Side-chain preferences of an antibody Fv against a bacterial HMA domain

An arginine projecting from a helix marks one side of the site considered here, on the HMA domain-containing protein of a Pseudomonadota bacterium. The rest of the site extends across strands in which acidic and basic side chains lie close together. All structures and outcomes below are computed predictions, with no affinity measurement to support them.

The target sequence is: MRAVVIAISGMNNAAVARSVRSALELIRGVQDVEVRPQSAEAHVRFDPELVDDWQLCRAVQAVGCRGELRT

The starting Fv, with each chain numbered sequentially, is: VH: EVQLVESGGGLVQPGGSLRLSCAASGFTINNYRMHWVRQAPGKGLEWVASINAVFGLTSYADSVKGRFTISADTSKNTAYLQMNSLRAEDTAVYYCARLRRGGGGGGGGGYPFDYWGQGTLVTVSS VL: DIQMTQSPSSLSASVGDRVTITCRASQSIDDYLAWYQQKPGKAPKLLIYSDTYLQSGVPSRFSGSRSGTDFTLTISSLQPEDFATYYCQQTDLTEHITFGQGTKVEIK

Co-folded model of the target and the binder:
């Protein structure tokens, strides 16, 4: 298991935050998602054998937001 | 066989401190968000605090921010609530609750509390 | 903050009656609502999640429905064991968890 933090631009209301959470949760290999609108972040735990971190950022982009990995 | 057992409640004077424990069995707390919810005598339910131990993320109700600290010891499968600067209005039964996972495969509808302990009473009185 | 306004605060009904309890969210929460039953001296018990889904082991006389931000718990035929207090809870994002104030159901 691996965990990352994705900084998210454009997550400006609860409906968008719910869409981000749902898009990440639906990815095969994602085990846990915590979206924190107040800090504009998503925390994601996933199986790196099934999904990689850029695929997570693309899911955020598909919702209409911009995601950048934090290290 | 999921069980949550709270302990550590008791009588304490205003300004005092207590630490509550929530021992979990039948699941690993590292895989769930754990919460404390309180109920003052004759009153409704009030959410207090939450922890996601994997991410080290916590959240607090405004009424307890700066006074209460939620933590977890995953090696003991136990969540804690450290309560400092206690006030009379903190008198309540304190429940530990587990947040249901959203489920892999798209179970919608948020994350309700699917398992609760039986609670531990905290009385703050002179 | 999302406020959950629950009504009525109490009601009395006879065994066999249809009982409805309402909960209004102060803003949209989609179907992210749960209902709990609490008997005196006991912890709350989850009845319904995602607005309409029955938790395992909950009798089919319990149902949930929604119109916009108004949510309803219905007990189709009240039984003696349904004497309890019922709470709604928005289950949206974890940073703002709120409950309704509760509805006490008394059986005559």
């Amino acid at each position: 298991m691996r965990a990352v933090v994705i900084a998210i631009s454009g997550m400006n209301n609860a409906a968008v935050a719910r869409s981000v959470r749902s898009a990440l949760e639906l990815i095969r290999g994602v085990q846990d998602v915590e979206v924190r609108p107040q800090s504009a972040e998503a925390h994601v735990r996933f199986d790196p054998e099934l999904v990689d971190d850029w695929q997570l950022c693309r899911a955020v982009q598909a919702v209409g937001c911009r995601g950048e990995l934090r290290t | 066989e999921v069980q949550l057992v709270e302990s550590g409640g008791g009588l304490v004077q205003p300004g005092g401190s207590l630490r509550l424990s929530c021992a979990a069995s039948g699941f690993t707390i590292n895989n769930y968000r754990m919460h404390w919810v309180r109920q003052a005598p004759g009153k409704g339910l009030e959410w207090v605090a939450s922890i996601n131990a994997v991410f080290g993320l916590t959240s607090y109700a405004d009424s307890v921010k700066g006074r209460f600290t939620i933590s977890a010891d995953t090696s003991k499968n136990t969540a804690y609530l450290q309560m400092n600067s206690l006030r009379a209005e903190d008198t309540a039964v304190y429940y530990c609750a587990r947040l249901r996972r959203g489920g892999g495969g798209g179970g919608g509808g948020g994350y309700p509390f699917d398992y609760w302990g039986q609670g531990t009473l905290v009385t703050v009185s002179s | 903050d999302i406020q959950m306004t629950q009504s009525p605060s109490s009601l009395s009904a006879s065994v066999g009656d249809r009982v409805t309890i309402t909960c209004r969210a102060s803003q949209s929460i989609d179907d992210y609502l749960a209902w709990y039953q609490q008997k005196p001296g006991k912890a709350p018990k989850l009845l319904i999640y995602s607005d309409t889904y029955l938790q395992s082991g909950v009798p089919s006389r319990f149902s949930g429905s929604r119109s916009g931000t108004d949510f309803t718990l219905t007990i189709s035929s009240l039984q003696p064991e349904d004497f309890a207090t019922y709470y709604c809870q928005q289950t949206d994002l974890t940073e703002h968890i709120t409950f309704g104030q509760g509805t006490k159901v008394e059986i005559k």

The helical arginine is target Arg18, met in the starting model by light-chain Asp30, Tyr32 and Asp92. Heavy-chain CDR-H2 covers the strands around target Glu34, Arg36, His43 and Arg45, and the glycine-rich CDR-H3 passes near target Glu25. Each trial modifies the best design so far, called the reference, and is compared with it.

Trial 1 changes heavy-chain phenylalanine 55 to asparagine and is predicted to be strongly deleterious. In the reference, this CDR-H2 ring lies across target Asp32, Glu34, His43, Val44 and Arg45. The variant cannot be placed reliably on the target, probably because a small amide is unable to cover the same breadth of strand surface.

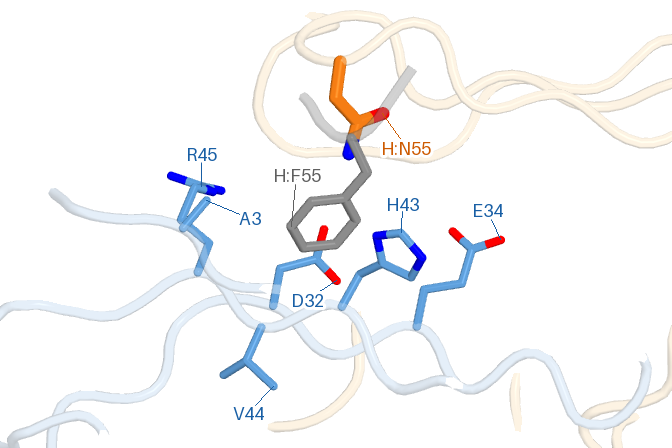
Heavy-chain phenylalanine 55 (gray) to asparagine (orange), overlaid on the reference pose, with target Asp32, Glu34, His43 and Arg45 in blue. In every panel, a dashed line is a polar contact in that particular model; some don't hold up in repeat predictions, and the text doesn't count them.

Trial 2, light-chain tyrosine 32 to phenylalanine, outperforms the reference in silico. Both CDR-L1 rings rest against target Arg18, so the hydroxyl is unnecessary for that contact. Elsewhere, heavy-chain Asn52 gains packing against target Glu34, and heavy-chain Phe55 against target Val33, which may reflect a small adjustment in how the Fv sits. This variant becomes the reference.

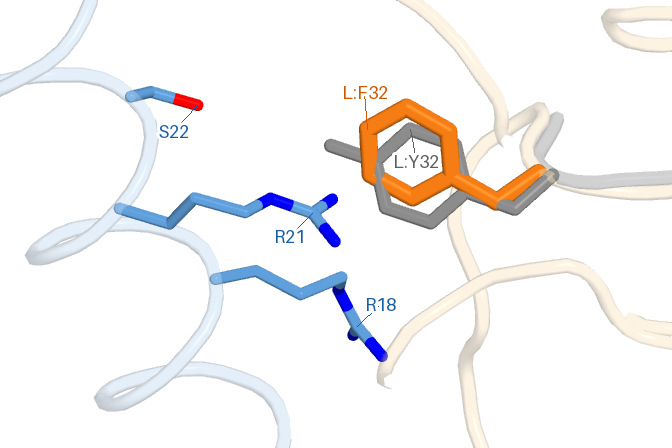
Light-chain tyrosine 32 to phenylalanine, beside target Arg18, Arg21 and Ser22.

In trial 3, heavy-chain glycine 105 to asparagine is predicted to be neutral. This CDR-H3 glycine only grazes target Glu25, Val30 and Gln31, and the asparagine is just as loosely associated with Glu25 and residues 27 to 29. Heavy-chain Asn52 loses its packing on target Glu34 at no evident cost. The reference is retained.

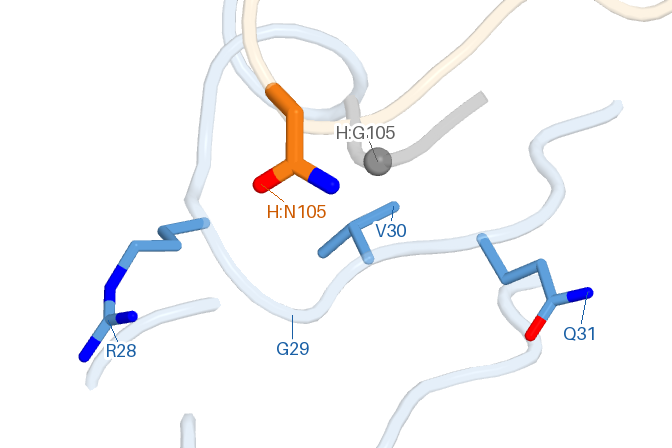
Heavy-chain glycine 105 to asparagine, near target Arg28, Gly29, Val30 and Gln31.

Trial 4 combines heavy-chain leucine 57 to glycine, heavy-chain glycine 108 to asparagine and light-chain aspartate 30 to tyrosine. Predicted affinity is far lower, and no dependable complex emerges. The leucine normally covers target Glu34, Arg36 and His43, the aspartate forms a salt bridge with target Arg18, and the glycine hardly reaches the target. Lost packing or lost charge pairing could each be responsible.

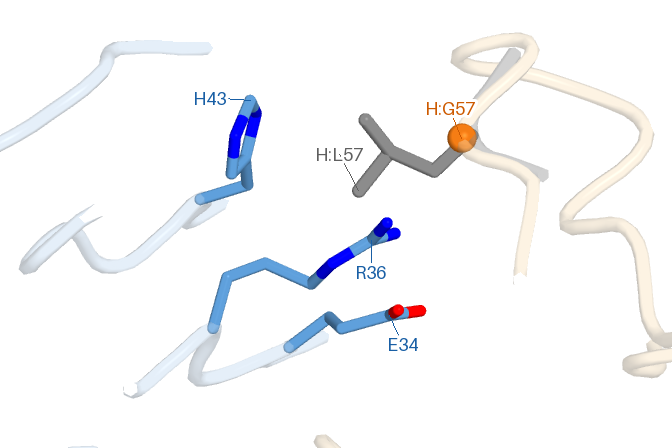
Heavy-chain leucine 57 to glycine, overlaid on the reference pose, with target Glu34, Arg36 and His43.

Trial 5 converts light-chain aspartate 92 to isoleucine, which is predicted to diminish binding sharply. The CDR-L3 aspartate both lies against target Arg18 and pairs with its charge. Isoleucine offers bulk but no partner for the guanidinium group, a likely reason why the variant finds no convincing orientation.

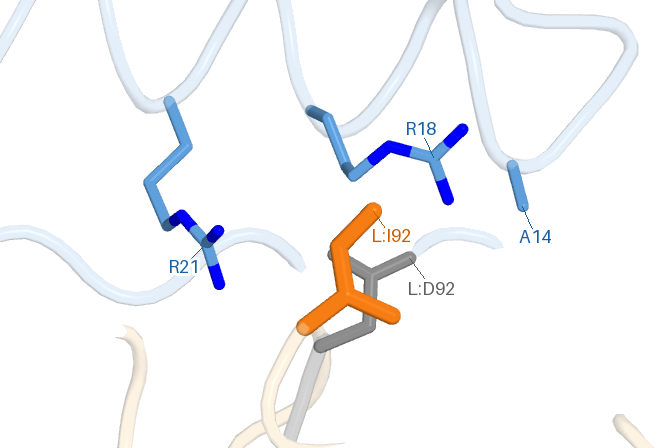
Light-chain aspartate 92 to isoleucine, overlaid on the reference pose, with target Ala14, Arg18 and Arg21.

In trial 6, light-chain aspartate 92 to arginine underperforms severely in silico. The salt bridge to target Arg18 is again impossible, and a positive charge would now face both Arg18 and Arg21. The pose is uncertain, but the two substitutions together suggest that this position needs its negative charge.

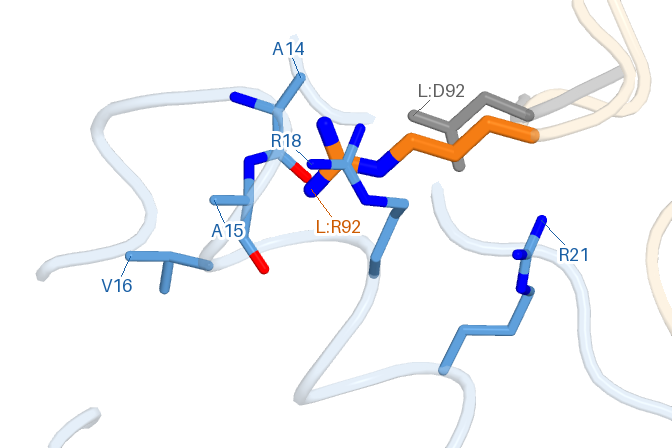
Light-chain aspartate 92 to arginine, overlaid on the reference pose, with target Ala14, Arg18 and Arg21.

Trial 7 changes heavy-chain phenylalanine 55 to alanine, and predicted affinity is much lower. A methyl group cannot span the target strands carrying Asp32 to Glu34 and His43 to Arg45, and no reliable placement results. Since alanine adds no polar group, loss of the ring is the simplest explanation shared with trial 1.

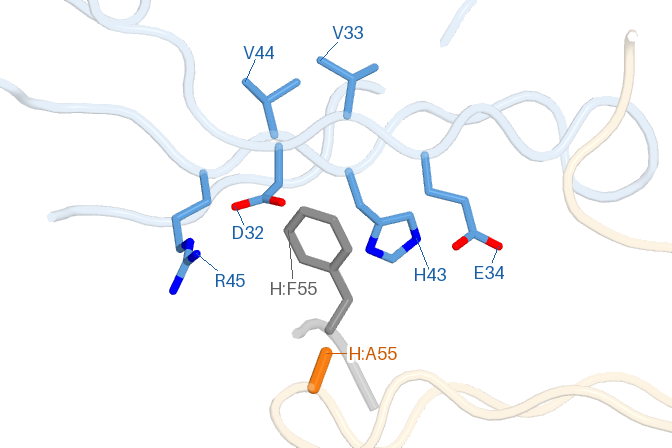
Heavy-chain phenylalanine 55 to alanine, overlaid on the reference pose, with target Asp32 to Glu34 and His43 to Arg45.

Trial 8 changes heavy-chain glycine 106 to arginine, glycine 107 to phenylalanine and glycine 108 to proline, leaving predicted affinity essentially unchanged. All three glycines skim the target around Glu25. The new arginine packs against target Leu26, but the phenylalanine remains peripheral and the proline makes no lasting contact. This stretch of CDR-H3 appears to tolerate very different side chains, and the substitutions are not carried forward.

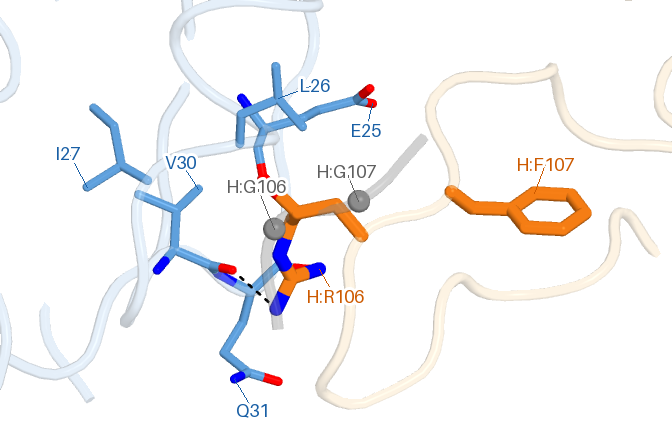
Heavy-chain glycine 106 to arginine and glycine 107 to phenylalanine, near target Glu25, Leu26 and Ile27.

Trial 9 brings together heavy-chain threonine 58 to aspartate, heavy-chain glycine 105 to alanine and light-chain phenylalanine 32 to tryptophan. The set is predicted to be deleterious. Position 58 keeps its backbone hydrogen bond to target Arg36, the alanine gives up only marginal contacts, and the tryptophan reaches target Arg21 as well as Arg18. These contacts do not explain the decline.

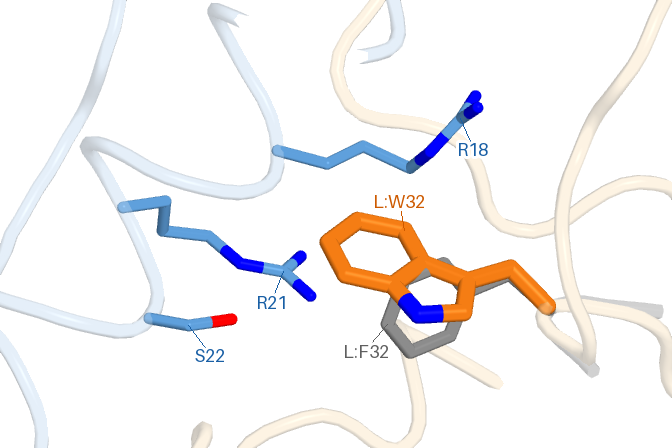
Light-chain phenylalanine 32 to tryptophan, beside target Arg18, Arg21 and Ser22.

In trial 10, heavy-chain phenylalanine 55 to glutamine, serine 59 to arginine and glycine 108 to lysine are together predicted to diminish binding greatly. The variant, which has no trustworthy pose, lacks both the ring over the strands and the serine that hydrogen bonds to target Arg36. Earlier trials suggest that losing the ring would suffice, although an arginine near Arg36 may add repulsion.

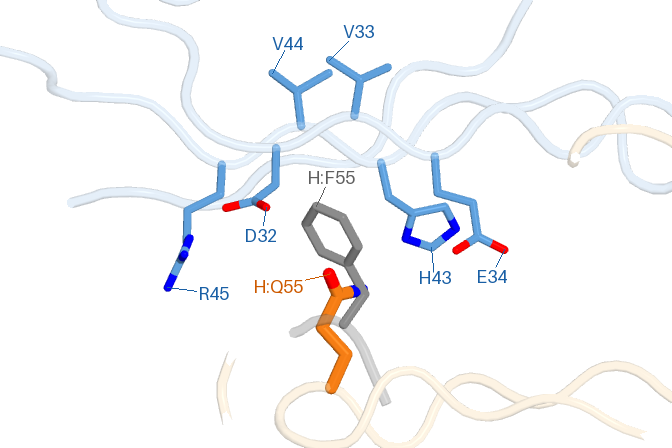
Heavy-chain phenylalanine 55 to glutamine, overlaid on the reference pose, with target Asp32, Glu34, His43 and Arg45.

Trial 11, heavy-chain serine 59 to phenylalanine, underperforms in silico. The hydrogen bond to target Arg36 gives way to glancing contact with Glu34 and Arg36. Also lost are the hydrogen bonds from the heavy-chain Thr58 backbone to target Arg36 and from heavy-chain Arg33 to the backbone of target Val33. The ring seems to unsettle its neighbours without finding a surface of its own.

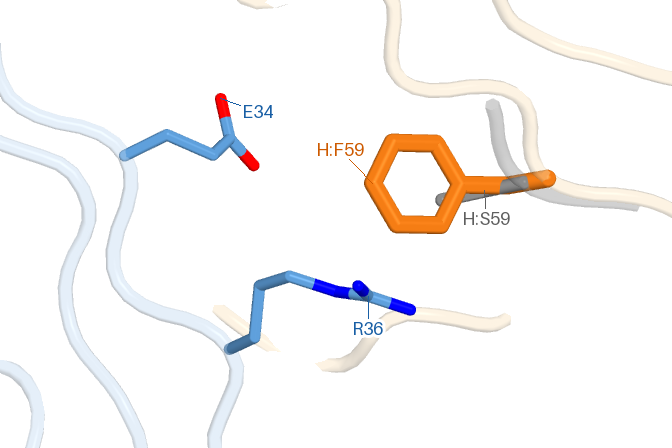
Heavy-chain serine 59 to phenylalanine, beside target Glu34 and Arg36.

Trial 12 changes heavy-chain phenylalanine 55 to arginine, glycine 106 to valine and glycine 108 to isoleucine. Predicted affinity is far lower, with no well-defined complex. The glycines make only faint contacts, so suspicion falls on position 55, where a flexible cation would replace the ring next to target Arg45. The combination does not isolate that effect, however.

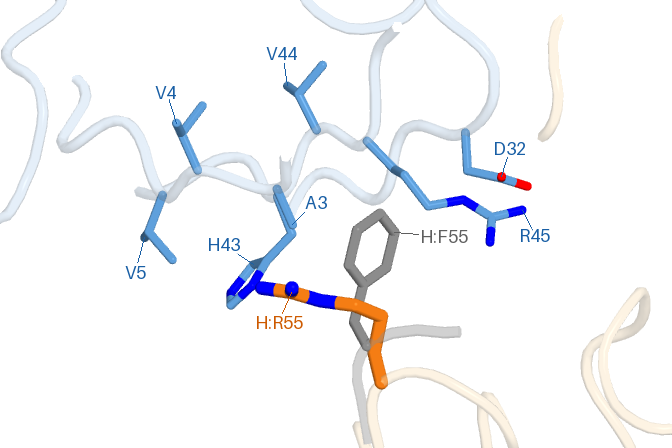
Heavy-chain phenylalanine 55 to arginine, overlaid on the reference pose, with target Asp32, His43, Val44 and Arg45.

In trial 13, heavy-chain threonine 58 to glutamate is predicted to be deleterious. The backbone hydrogen bond to target Arg36 survives, while light-chain Leu93 loses its packing against target Arg21. The local contacts offer no clear cause. Trial 9 also places an acid here and also declines, which hints that negative charge suits this position poorly.

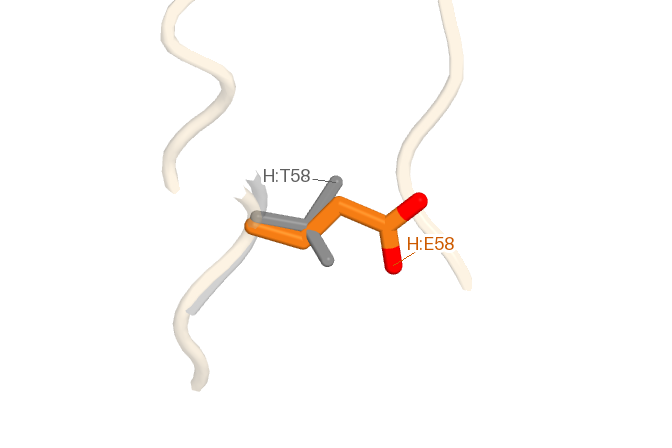
Heavy-chain threonine 58 to glutamate, with no target residue near enough to be drawn.

Trial 14 combines heavy-chain glycine 103 to valine with light-chain glutamate 95 to leucine and histidine 96 to proline, and it underperforms in silico. The CDR-L3 glutamate packs against target Arg36 and forms a salt bridge with it, whereas the leucine meets target Ala14 instead. The valine merely brushes target Glu25, and neither residue at position 96 holds a steady contact. The lost charge pair is a plausible cause, though proline may also reshape the loop.

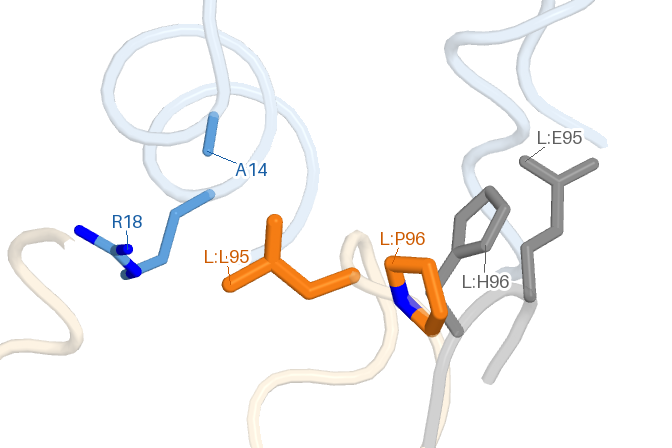
Light-chain glutamate 95 to leucine and histidine 96 to proline, with the reference overlaid on the new pose, near target Ala14 and Arg18.

Trial 15 changes light-chain threonine 94 to tyrosine and is predicted to diminish binding markedly. The threonine only just reaches target Glu34, while the tyrosine packs against Glu34 and Val35. Neighbouring light-chain Glu95, however, stops packing against target Arg36. The large ring may crowd CDR-L3, so that its added contact comes at a greater cost.

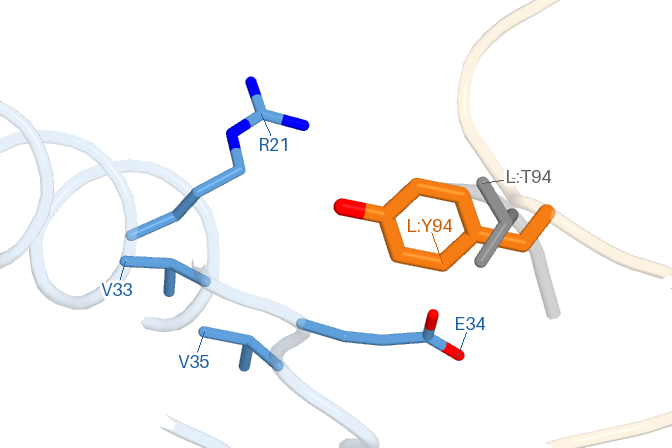
Light-chain threonine 94 to tyrosine, with target Arg21, Val33, Glu34 and Val35.

In trial 16, heavy-chain serine 59 to phenylalanine, glycine 105 to phenylalanine and glycine 108 to alanine give a lower predicted affinity. The ring at 59 now rests on target Arg36, but the hydrogen bonds from heavy-chain positions 58 and 59 to that arginine disappear, as in trial 11. The salt bridge between light-chain Asp30 and target Arg18 also goes, and the new CDR-H3 side chains offer little contact in return.

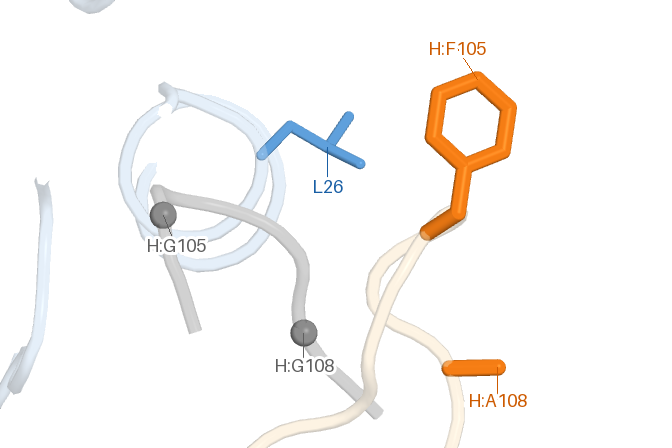
Heavy-chain glycine 105 to phenylalanine and glycine 108 to alanine, with the reference overlaid on the new pose, near target Leu26.

Trial 17, heavy-chain leucine 99 to alanine, is predicted to boost binding. Neither side chain, at the base of CDR-H3, has a persistent contact with the target, and light-chain Leu93 loses its packing against target Arg21. The contacts therefore do not account for the gain, although a smaller residue might let the loop settle differently. The variant becomes the reference.

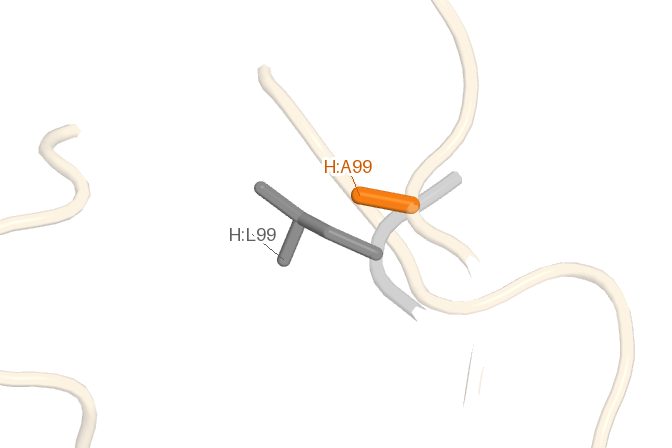
Heavy-chain leucine 99 to alanine, with no target residue near enough to be drawn.

Trial 18 changes heavy-chain asparagine 30 to serine, glycine 102 to threonine and glycine 103 to alanine. The combination is predicted to be beneficial and is carried forward. Position 30, in CDR-H1, has no stable target contact before or after, and the faint CDR-H3 contacts dwindle to the threonine skimming target Glu25. Light-chain Leu93 regains its packing against target Arg21. Replacing glycines may restrain the loop, but no single substitution can be credited.

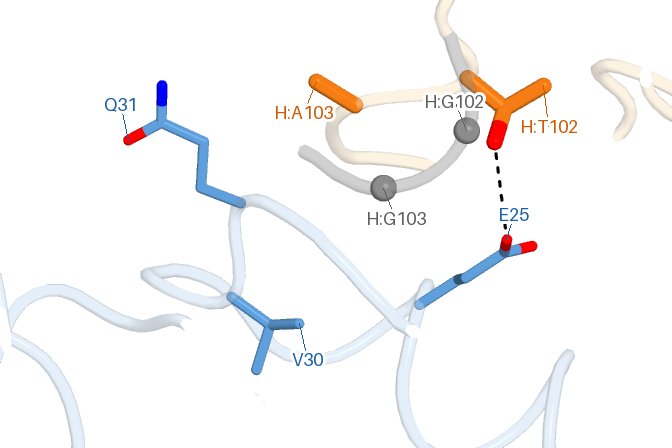
Heavy-chain glycine 102 to threonine and glycine 103 to alanine, near target Glu25, Val30 and Gln31.

The design from trial 18 is the best overall, and its predicted affinity is far higher than that of the starting Fv. It carries light-chain Phe32 with heavy-chain Ser30, Ala99, Thr102 and Ala103, and its interface is modelled with confidence.

Its sequence is: VH: EVQLVESGGGLVQPGGSLRLSCAASGFTISNYRMHWVRQAPGKGLEWVASINAVFGLTSYADSVKGRFTISADTSKNTAYLQMNSLRAEDTAVYYCARARRTAGGGGGGGYPFDYWGQGTLVTVSS VL: DIQMTQSPSSLSASVGDRVTITCRASQSIDDFLAWYQQKPGKAPKLLIYSDTYLQSGVPSRFSGSRSGTDFTLTISSLQPEDFATYYCQQTDLTEHITFGQGTKVEIK

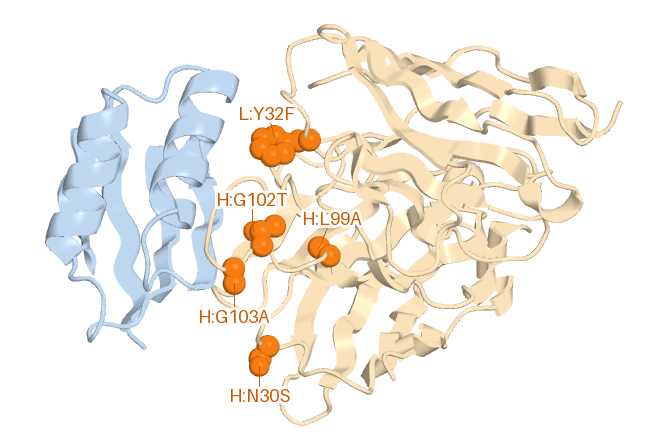
The whole final complex, with the target in pale blue, the binder in pale orange and the substituted side chains as orange spheres.

The predictions favor a binder that meets the target strands with nonpolar packing and the helical arginines with acids. On the strands, heavy-chain position 55 is best left as phenylalanine, flanked by Val54 and Leu57, while heavy-chain Arg33 and Asn52 and light-chain Thr94 supply polar partners for target Glu34. On the helix, light-chain position 92 is best left as aspartate, which pairs with target Arg18 and Arg21 in the final model. Light-chain Asp30 adds charge pairing with Arg18, and phenylalanine is preferred to tyrosine at light-chain position 32.

The predictions disfavor small or polar replacements at heavy-chain 55, hydrophobic or basic residues at light-chain 92, an acid at heavy-chain 58, and aromatic bulk in place of the small hydroxyl side chains at heavy-chain 59 and light-chain 94. Larger side chains in the middle of CDR-H3 bring no predicted gain. That loop fares better with alanine at heavy-chain 99 and possibly with fewer glycines just beyond it, even though these residues scarcely meet the target.